Substitutions in a minibinder against a HEPN domain-containing protein

Target, a HEPN domain-containing protein from a Gammaproteobacteria bacterium: MSKPTEDELATALESAKLMREKDNDPFYLGKTLLHYHYHMRFLEEVKNCAEAYLHSGLSDSGHRRLLQAIKRLHQEERRSANREDPALGL

Starting binder, 78 residues: SMADIIRALRRRAEDIRRRGPTRDSLSDFLRALLDAFDDFLDSDELDDDILEAFIDLFFIFFDLPYDFRRRGGDDDDG

Predicted starting complex, target first:
């Protein structure tokens, strides 16, 4: 299964937003896509920061950026879990 | 398996902690961790337990006593 293109993803996200705005999301596809996309941004930020840190030769600034990205991801995972939702994200 | 890879990375972090981290050992560990994480992100099967294990590994990495700004950085200004 291939990844969606950037244009396909943008269209899907716009459609999901419209489903939520119109209160017309009976199968929760829009909610799920928006939630998952939001969480993926945190994951991608960690990946990008780790790559930059390695390429910087473990620089001090790279260390701080990666650590902050991981903390933001962890905080978001804790936020999602604290809703007492049995169907936790990701 | 991803679970096997994660267990190997945990063992490697323990070895690094026991021996004392160096720039090379930290860089090699982080490269291996990032490669595994990237494979996970590209997979079709996102698993919350595996994700949590990766988050733990990143925190383990930062908990290693890494201070290679050099303790000799007592302002040698040399």
């Amino acid at each position: 299964m291939s990844k969606p293109t950037e244009d396909e993803l943008a269209t899907a996200l716009e459609s999901a937003k419209l489903m939520r705005e119109k209160d017309n999301d009976p199968f929760y596809l829009g909610k799920t896509l928006l939630h998952y996309h939001y969480h993926m941004r945190f994951l991608e930020e960690v990946k990008n920061c780790a790559e930059a840190y390695l390429h910087s030769g473990l620089s001090d600034s790279g260390h701080r950026r990666l650590l902050q990205a991981i903390k933001r991801l962890h905080q978001e995972e804790r936020r999602s879990a604290n809703r007492e939702d049995p169907a936790l994200g990701l | 398996s991803m679970a096997d890879i994660i267990r190997a990375l945990r063992r490697r972090a323990e070895d690094i902690r026991r021996r004392g981290p160096t720039r090379d050992s930290l860089s090699d560990f982080l490269r291996a961790l990032l490669d595994a994480f990237d494979d996970f992100l590209d997979s079709d099967e996102l698993d919350d337990d595996i994700l949590e294990a990766f988050i733990d590994l990143f925190f383990i990495f930062f908990d290693l006593p890494y201070d290679f700004r050099r303790r000799g950085g007592d302002d040698d200004d040399g």

The site is a largely helical surface of the target, where the nonpolar L43, V46, A50, Y53, L54, L66, L67, I70 and L73 lie among polar residues such as K47, E51, H63 and H74. Helix 2 of the binder runs along the stretch from target L43 to L54, with a salt bridge from binder D38 to target K47. Helix 3 reaches the stretch from target H63 to H74.

All structures here are computed, and every statement about binding is a prediction drawn from a modelled interface, not a measurement. Each variant is made from, and compared with, the template: the best design so far, initially the starting binder.

Variant 1. L30→M with F58→N is predicted to destabilize the complex greatly. In the template, binder L30 packs against target Y53 and L54, and binder F58 against target V46 and I70. The variant cannot be docked with confidence. A small polar amide seems a poor replacement for a ring between nonpolar side chains, though the methionine may share the blame.

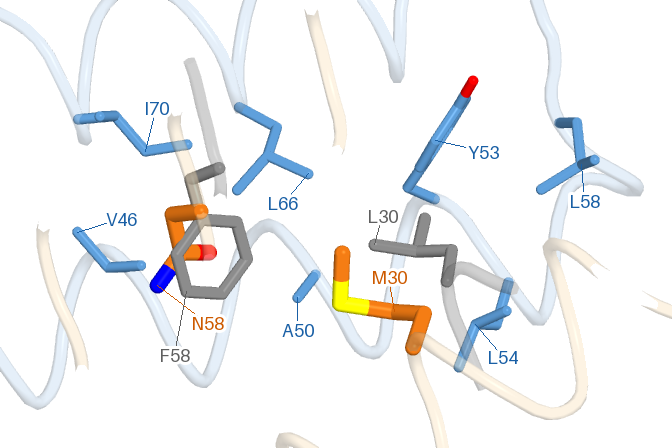
Binder L30→M and F58→N near target V46, Y53, L54 and I70, with old side chains gray, new ones orange and target residues blue. The close-ups each come from a single predicted structure, whose polar contacts are dashed; a bond that most other predictions lack is treated as absent in the text.

Variant 2. Y66→I with R69→H is predicted to leave stability about unchanged. Both lie in binder helix 4. Position 66 has no steady target contact before or after, and R69 only grazes target D60, a touch the histidine gives up. Binder F59 gains packing on target K71, without evident benefit. The template stays.

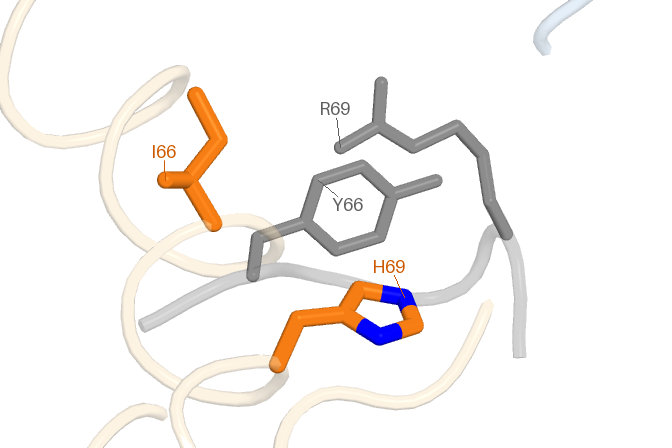
Binder Y66→I and R69→H, with the old binder laid onto the new pose and no target residue close enough to draw.

Variant 3. On its own, F59→V is predicted to destabilize the complex severely. Binder F59 lies against target I70 and H74, whereas the valine variant finds no reliable pose. The short, branched side chain probably cannot cover the surface that the ring spans.

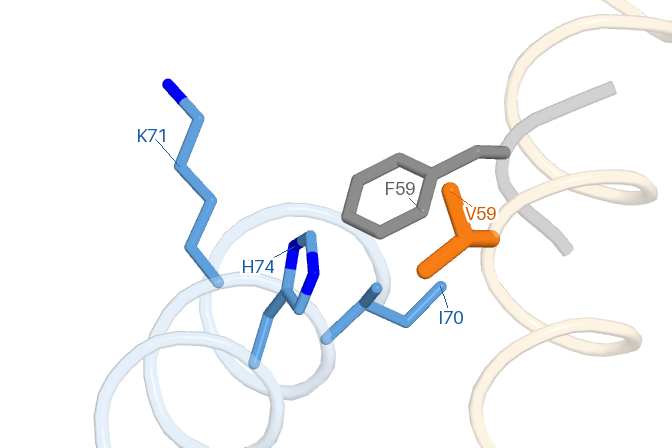
Binder F59→V beside target I70, K71 and H74.

Variant 4. Y66→F is predicted to destabilize the complex. Neither ring holds a steady contact with the target, and the one change elsewhere is added packing of binder L41 on target M40. The contacts do not explain the result. Nor is the missing hydroxyl a sufficient reason, since the isoleucine of variant 2 also lacks it.

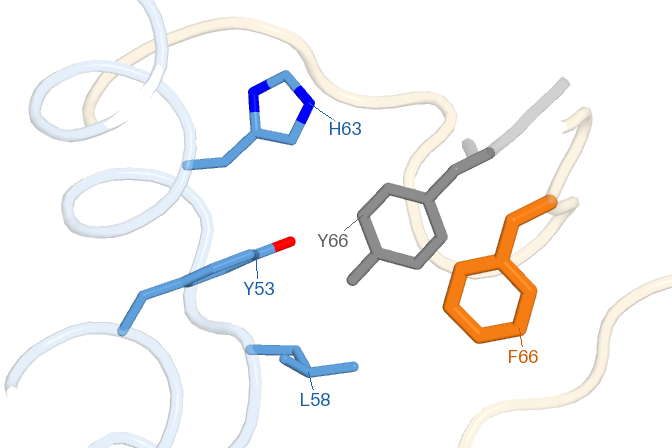
Binder Y66→F, with target Y53, L58 and H63.

Variant 5. A large predicted destabilization follows L41→K. Binder L41, in helix 2, packs on target L43 and K47; with lysine there, no dependable pose emerges. The likely difficulty is a charge placed in a nonpolar contact, next to a target residue that is already positive.

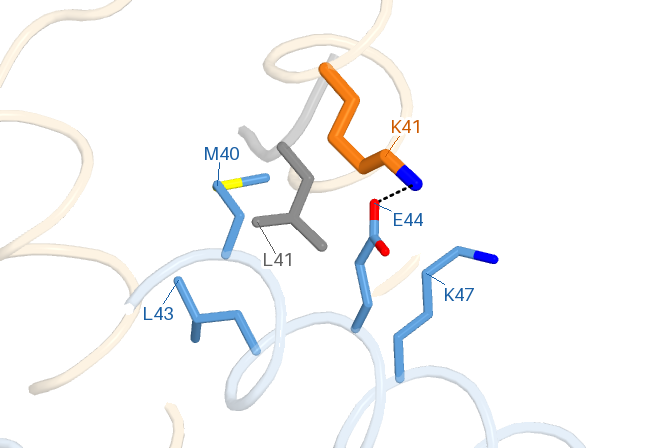
Binder L41→K near target M40, L43, E44 and K47.

Variant 6. Together, R31→D and L46→D are predicted to destabilize the complex. Binder R31 rests on target L54, and binder L46, in the loop after helix 2, rests on target Y36. The variant's placement is uncertain. Aspartate is short and charged, so it plausibly replaces neither the arginine's hydrocarbon stem nor the leucine, but the two effects cannot be separated.

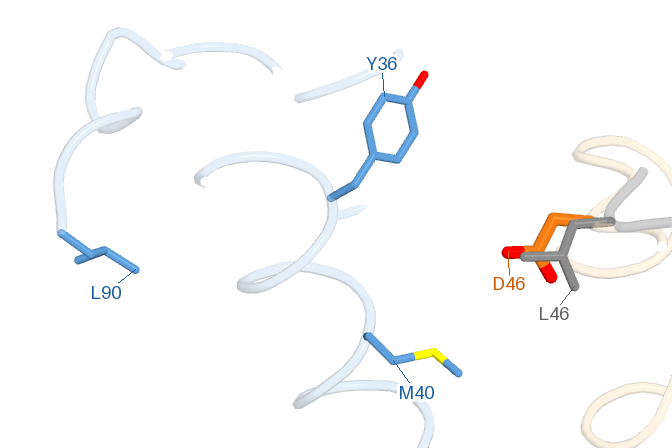
Binder L46→D, with target Y36, M40 and L90.

Variant 7. The pair L34→I and I55→T is predicted to destabilize the complex. Binder I34 keeps the leucine's contacts with target K47, A50, E51 and L54. Binder T55 still touches target L73 but trades H74 for packing and a hydrogen bond with E77. Some packing appears elsewhere, while binder F37, L41 and L62's predecessor F62 lose target V46, L43 and L66 respectively. The new hydrogen bond may not repay this lost nonpolar cover, though neither substitution is tested alone here.

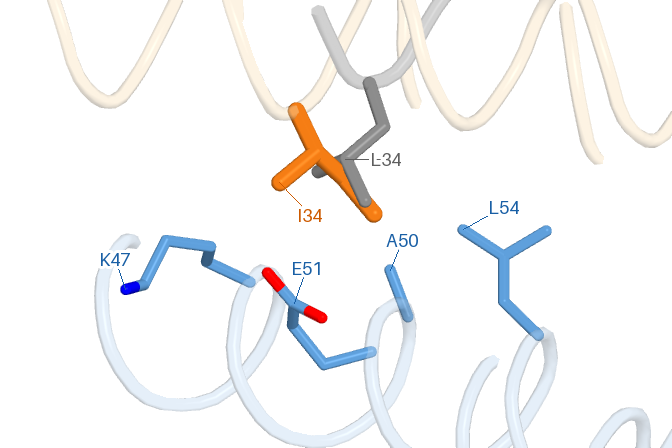
Binder L34→I among target K47, A50, E51 and L54.

Variant 8. L51→M with F59→R is predicted to destabilize the complex sharply. In the template, binder L51 packs on target L43 and binder F59 on target I70 and H74; the variant yields no trustworthy arrangement. Given variant 3, losing the ring could be enough, and arginine would also bring positive charge near target K71. The methionine's share is unknown.

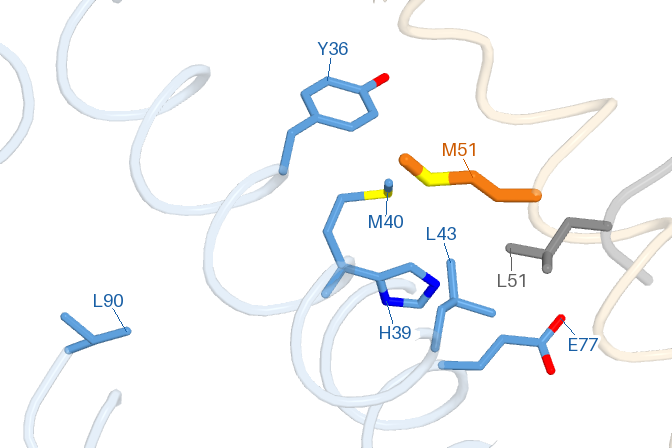
Binder L51→M near target H39, M40, L43 and E77.

Variant 9. S27→Y with L41→I is predicted to stabilize the complex. Binder S27 only brushes target L54 and L58, whereas the tyrosine packs against both. Binder I41 retains the contacts with target L43 and K47, and binder F59 adds target K71. A larger ring covering exposed leucines is a plausible source of the gain, but neither substitution is isolated. Both enter the template.

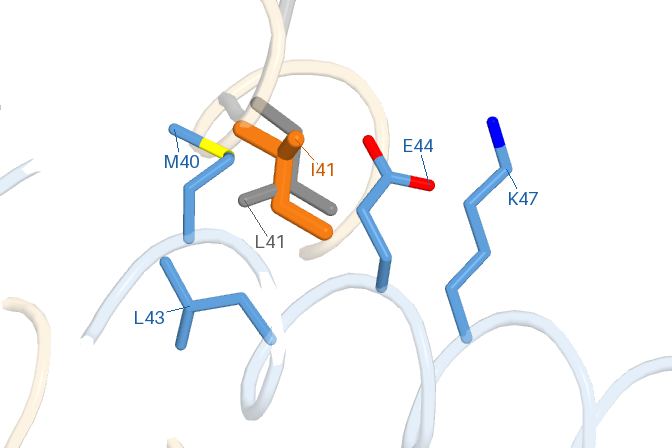
Binder L41→I beside target M40, L43, E44 and K47.

Variant 10. The single substitution L51→T is predicted to stabilize the complex. This helix 3 position moves from target L43 to target L73 and E77, and binder I41 gains target M40. Threonine offers both a methyl group and a hydroxyl, which may suit the border between a leucine and a glutamate. Its smaller size may also let the neighboring residues settle. T51 is carried forward.

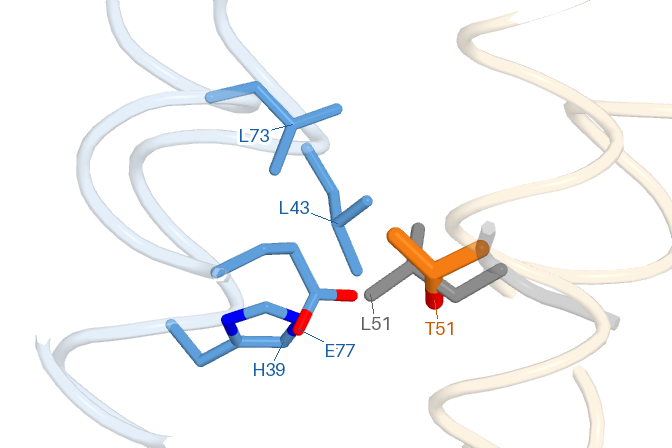
Binder L51→T, with target H39, L43, L73 and E77.

Variant 11. Combined, I41→E and R70→Q are predicted to destabilize the complex greatly. Binder I41 packs on target M40, L43 and K47, and binder R70, in helix 4, forms a salt bridge with target D60. No pose of the variant is convincing. Alongside variant 5, this suggests that position 41 dislikes either charge, although losing the salt bridge could also contribute.

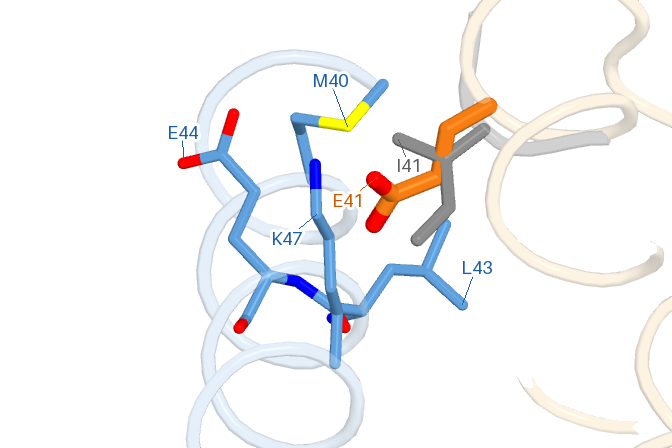
Binder I41→E near target M40, L43, E44 and K47, with the variant laid onto the template's pose.

Variant 12. For F59→L with F62→W, the prediction is a strongly destabilized complex. Binder L59 keeps target I70 and H74 but loses K71. Binder F62 packs among target H63, L66, L67 and I70, whereas the tryptophan reaches only L67 and K71. The bulkier ring appears not to fit the original niche, and the smaller residue at 59 may add to the cost.

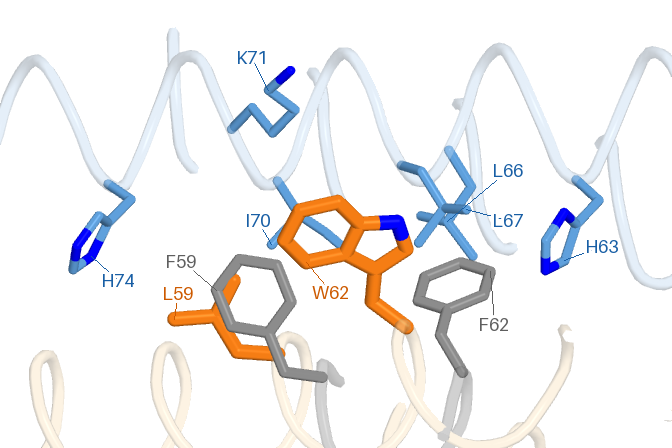
Binder F59→L and F62→W, with target H63, L66, L67, I70, K71 and H74.

Variant 13. I55→L with F61→L is predicted to destabilize the complex severely. Binder I55 packs on target L73 and H74, and binder F61 on target Y53; the variant has no well-defined docking. Both replacements remain nonpolar, so shape probably matters, whether the branching of the isoleucine, the flat ring against the tyrosine, or both.

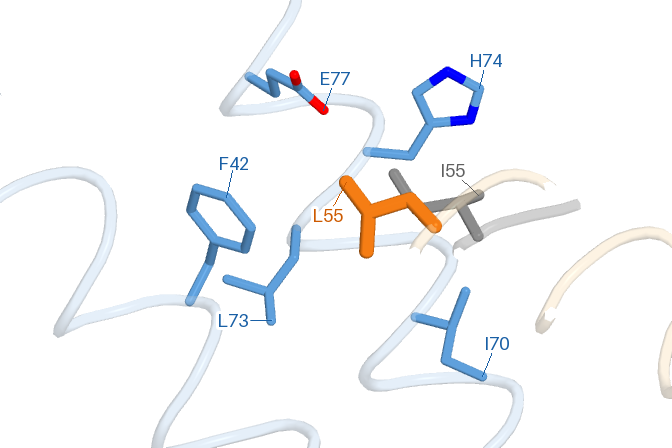
Binder I55→L near target I70, L73, H74 and E77.

Variant 14. The complex is predicted to be much destabilized by R23→Q with L30→S. Binder R23 hydrogen-bonds to the backbone of target G57 and lies on target L58, while binder L30 covers target Y53 and L54. The variant's position on the target is unresolved. Serine would leave that nonpolar patch largely bare, and glutamine may fall short of the loop; either could account for the loss.

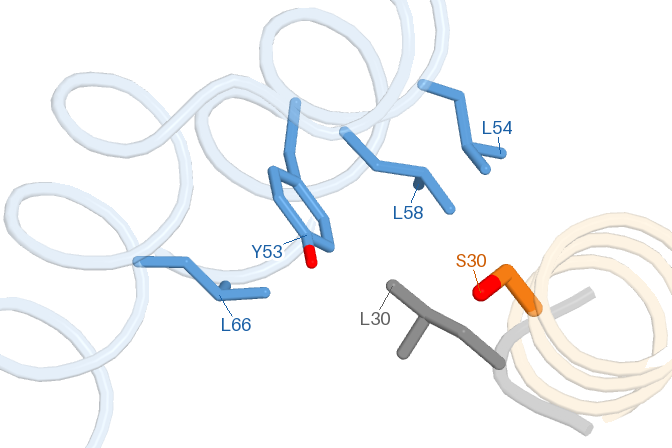
Binder L30→S, with target Y53, L54, L58 and L66.

Variant 15. R23→P with F68→L is predicted to destabilize the complex markedly. The proline keeps neither the hydrogen bond to target G57 nor the packing on target L58. In helix 4, binder F68 just skims target Y53, and the leucine has no steady contact. Position 23 gives up more, and proline can disturb a helix, but a role for position 68 is not excluded.

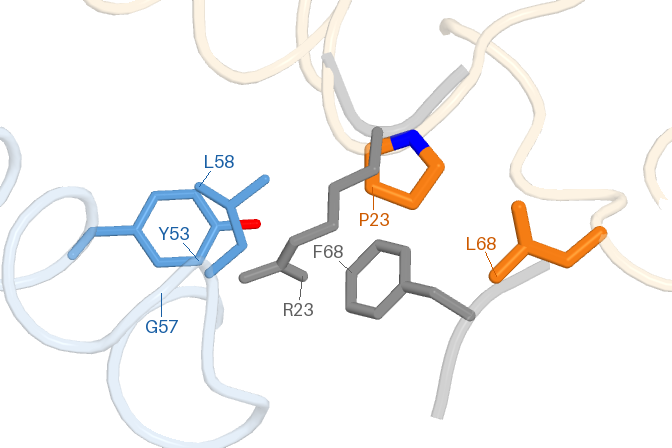
Binder R23→P and F68→L near target Y53, G57 and L58.

Variant 16. D48→S with F62→L is predicted to stabilize the complex. In helix 3, binder D48 sits close to the like charge of target E77, and the serine replaces that pairing with a hydrogen bond. Binder L62 keeps target H63, L66 and L67, exchanges I70 for Y53, and makes a backbone hydrogen bond to H63. Relieved repulsion and a closer fit are both reasonable explanations, and their shares are unknown. The template takes both substitutions.

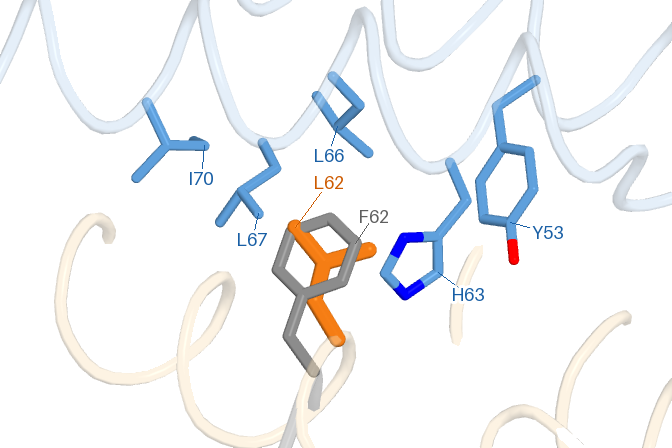
Binder F62→L among target Y53, H63, L66, L67 and I70.

Variant 17. L34→I, now alone, is predicted to make little difference to stability. Binder I34 keeps target A50 and E51 and swaps K47 for L54, while binder R31 gains a salt bridge with target E51. The changes seem to balance, and the template retains leucine. This points toward I55→T as the cost in variant 7, although that template was different.

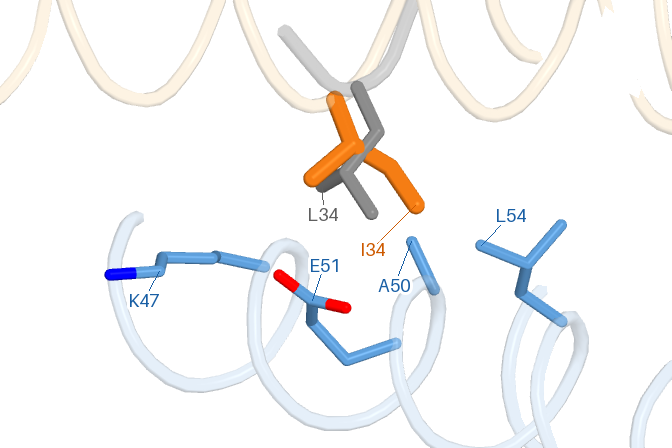
Binder L34→I, with target K47, A50, E51 and L54.

Variant 18. Pairing F37→L with I55→M is predicted to destabilize the complex greatly. Binder F37 spans target L43, V46 and K47, but the leucine reaches only K47. Binder M55 preserves the contacts with target L73, H74 and E77. Binder L26 gains target L58, and binder E52 no longer sits near the like charge of target E77, yet neither change compensates. The lost ring is the likelier cause, though methionine's flexibility may also count.

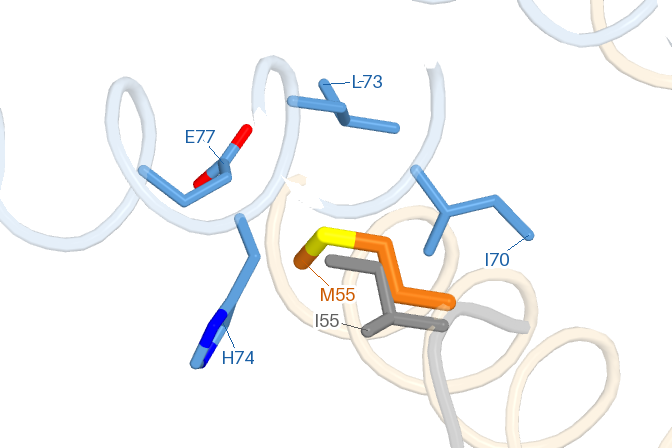
Binder I55→M beside target I70, L73, H74 and E77.

Variant 19. F40→Y with F68→Y leaves the predicted stability essentially level. Neither binder position, in helices 2 and 4 respectively, touches the target steadily before or after. The added hydroxyls appear to be tolerated without helping, and the template stays.

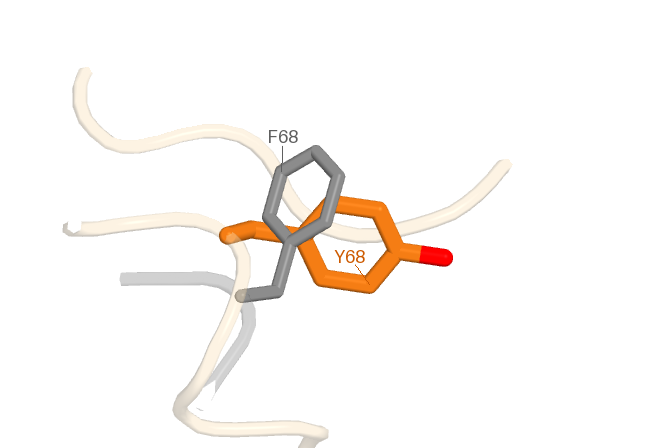
Binder F68→Y, with no target residue close enough to draw.

The best design overall is variant 16, which carries S27→Y, L41→I, D48→S, L51→T and F62→L. It is modelled with a confident interface and is predicted to form a far more stable complex than the starting binder.

Final binder: SMADIIRALRRRAEDIRRRGPTRDSLYDFLRALLDAFDDFIDSDELDSDITEAFIDLFFIFLDLPYDFRRRGGDDDDG

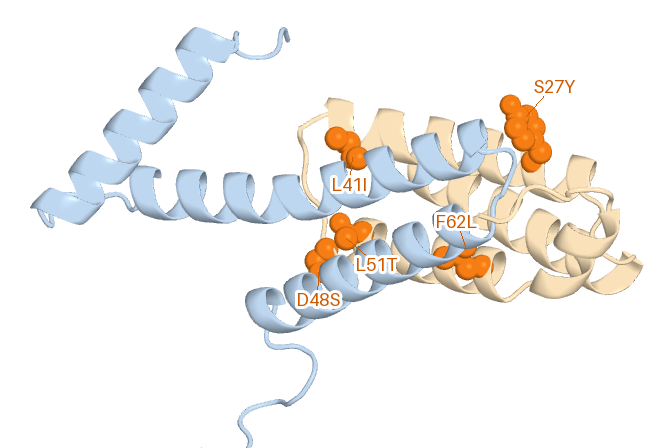
The whole final complex, with the target pale blue, the binder pale orange and the side chains that differ from the start as orange spheres.

Against this target, the predictions favor well-fitted nonpolar packing from two binder helices. On helix 2, binder Y27 and L30 cover the patch around target Y53 and L54, position 34 accepts leucine or isoleucine over target A50 and E51, and F37 spans target L43, V46 and K47. Position 41 does best with an aliphatic side chain, beside the salt bridge from binder D38 to target K47. On helix 3, the favored set is I55 against target L73 and H74, with phenylalanines at 58, 59 and 61 against target V46, I70, H74 and Y53. The evidence for a ring is most direct at 59, as the others were changed only in pairs.

More bulk is not always favored. The best design has leucine at binder position 62, near target H63, L66 and L67, and small hydroxyl-bearing residues at 48 and 51, facing target E77. The predictions argue against charge at binder position 41 and a small side chain at 59. With less certainty, they also disfavor tryptophan at 62, an acid at 48, polar replacements at 30, 46, 55 and 58, and removing the arginine at 23.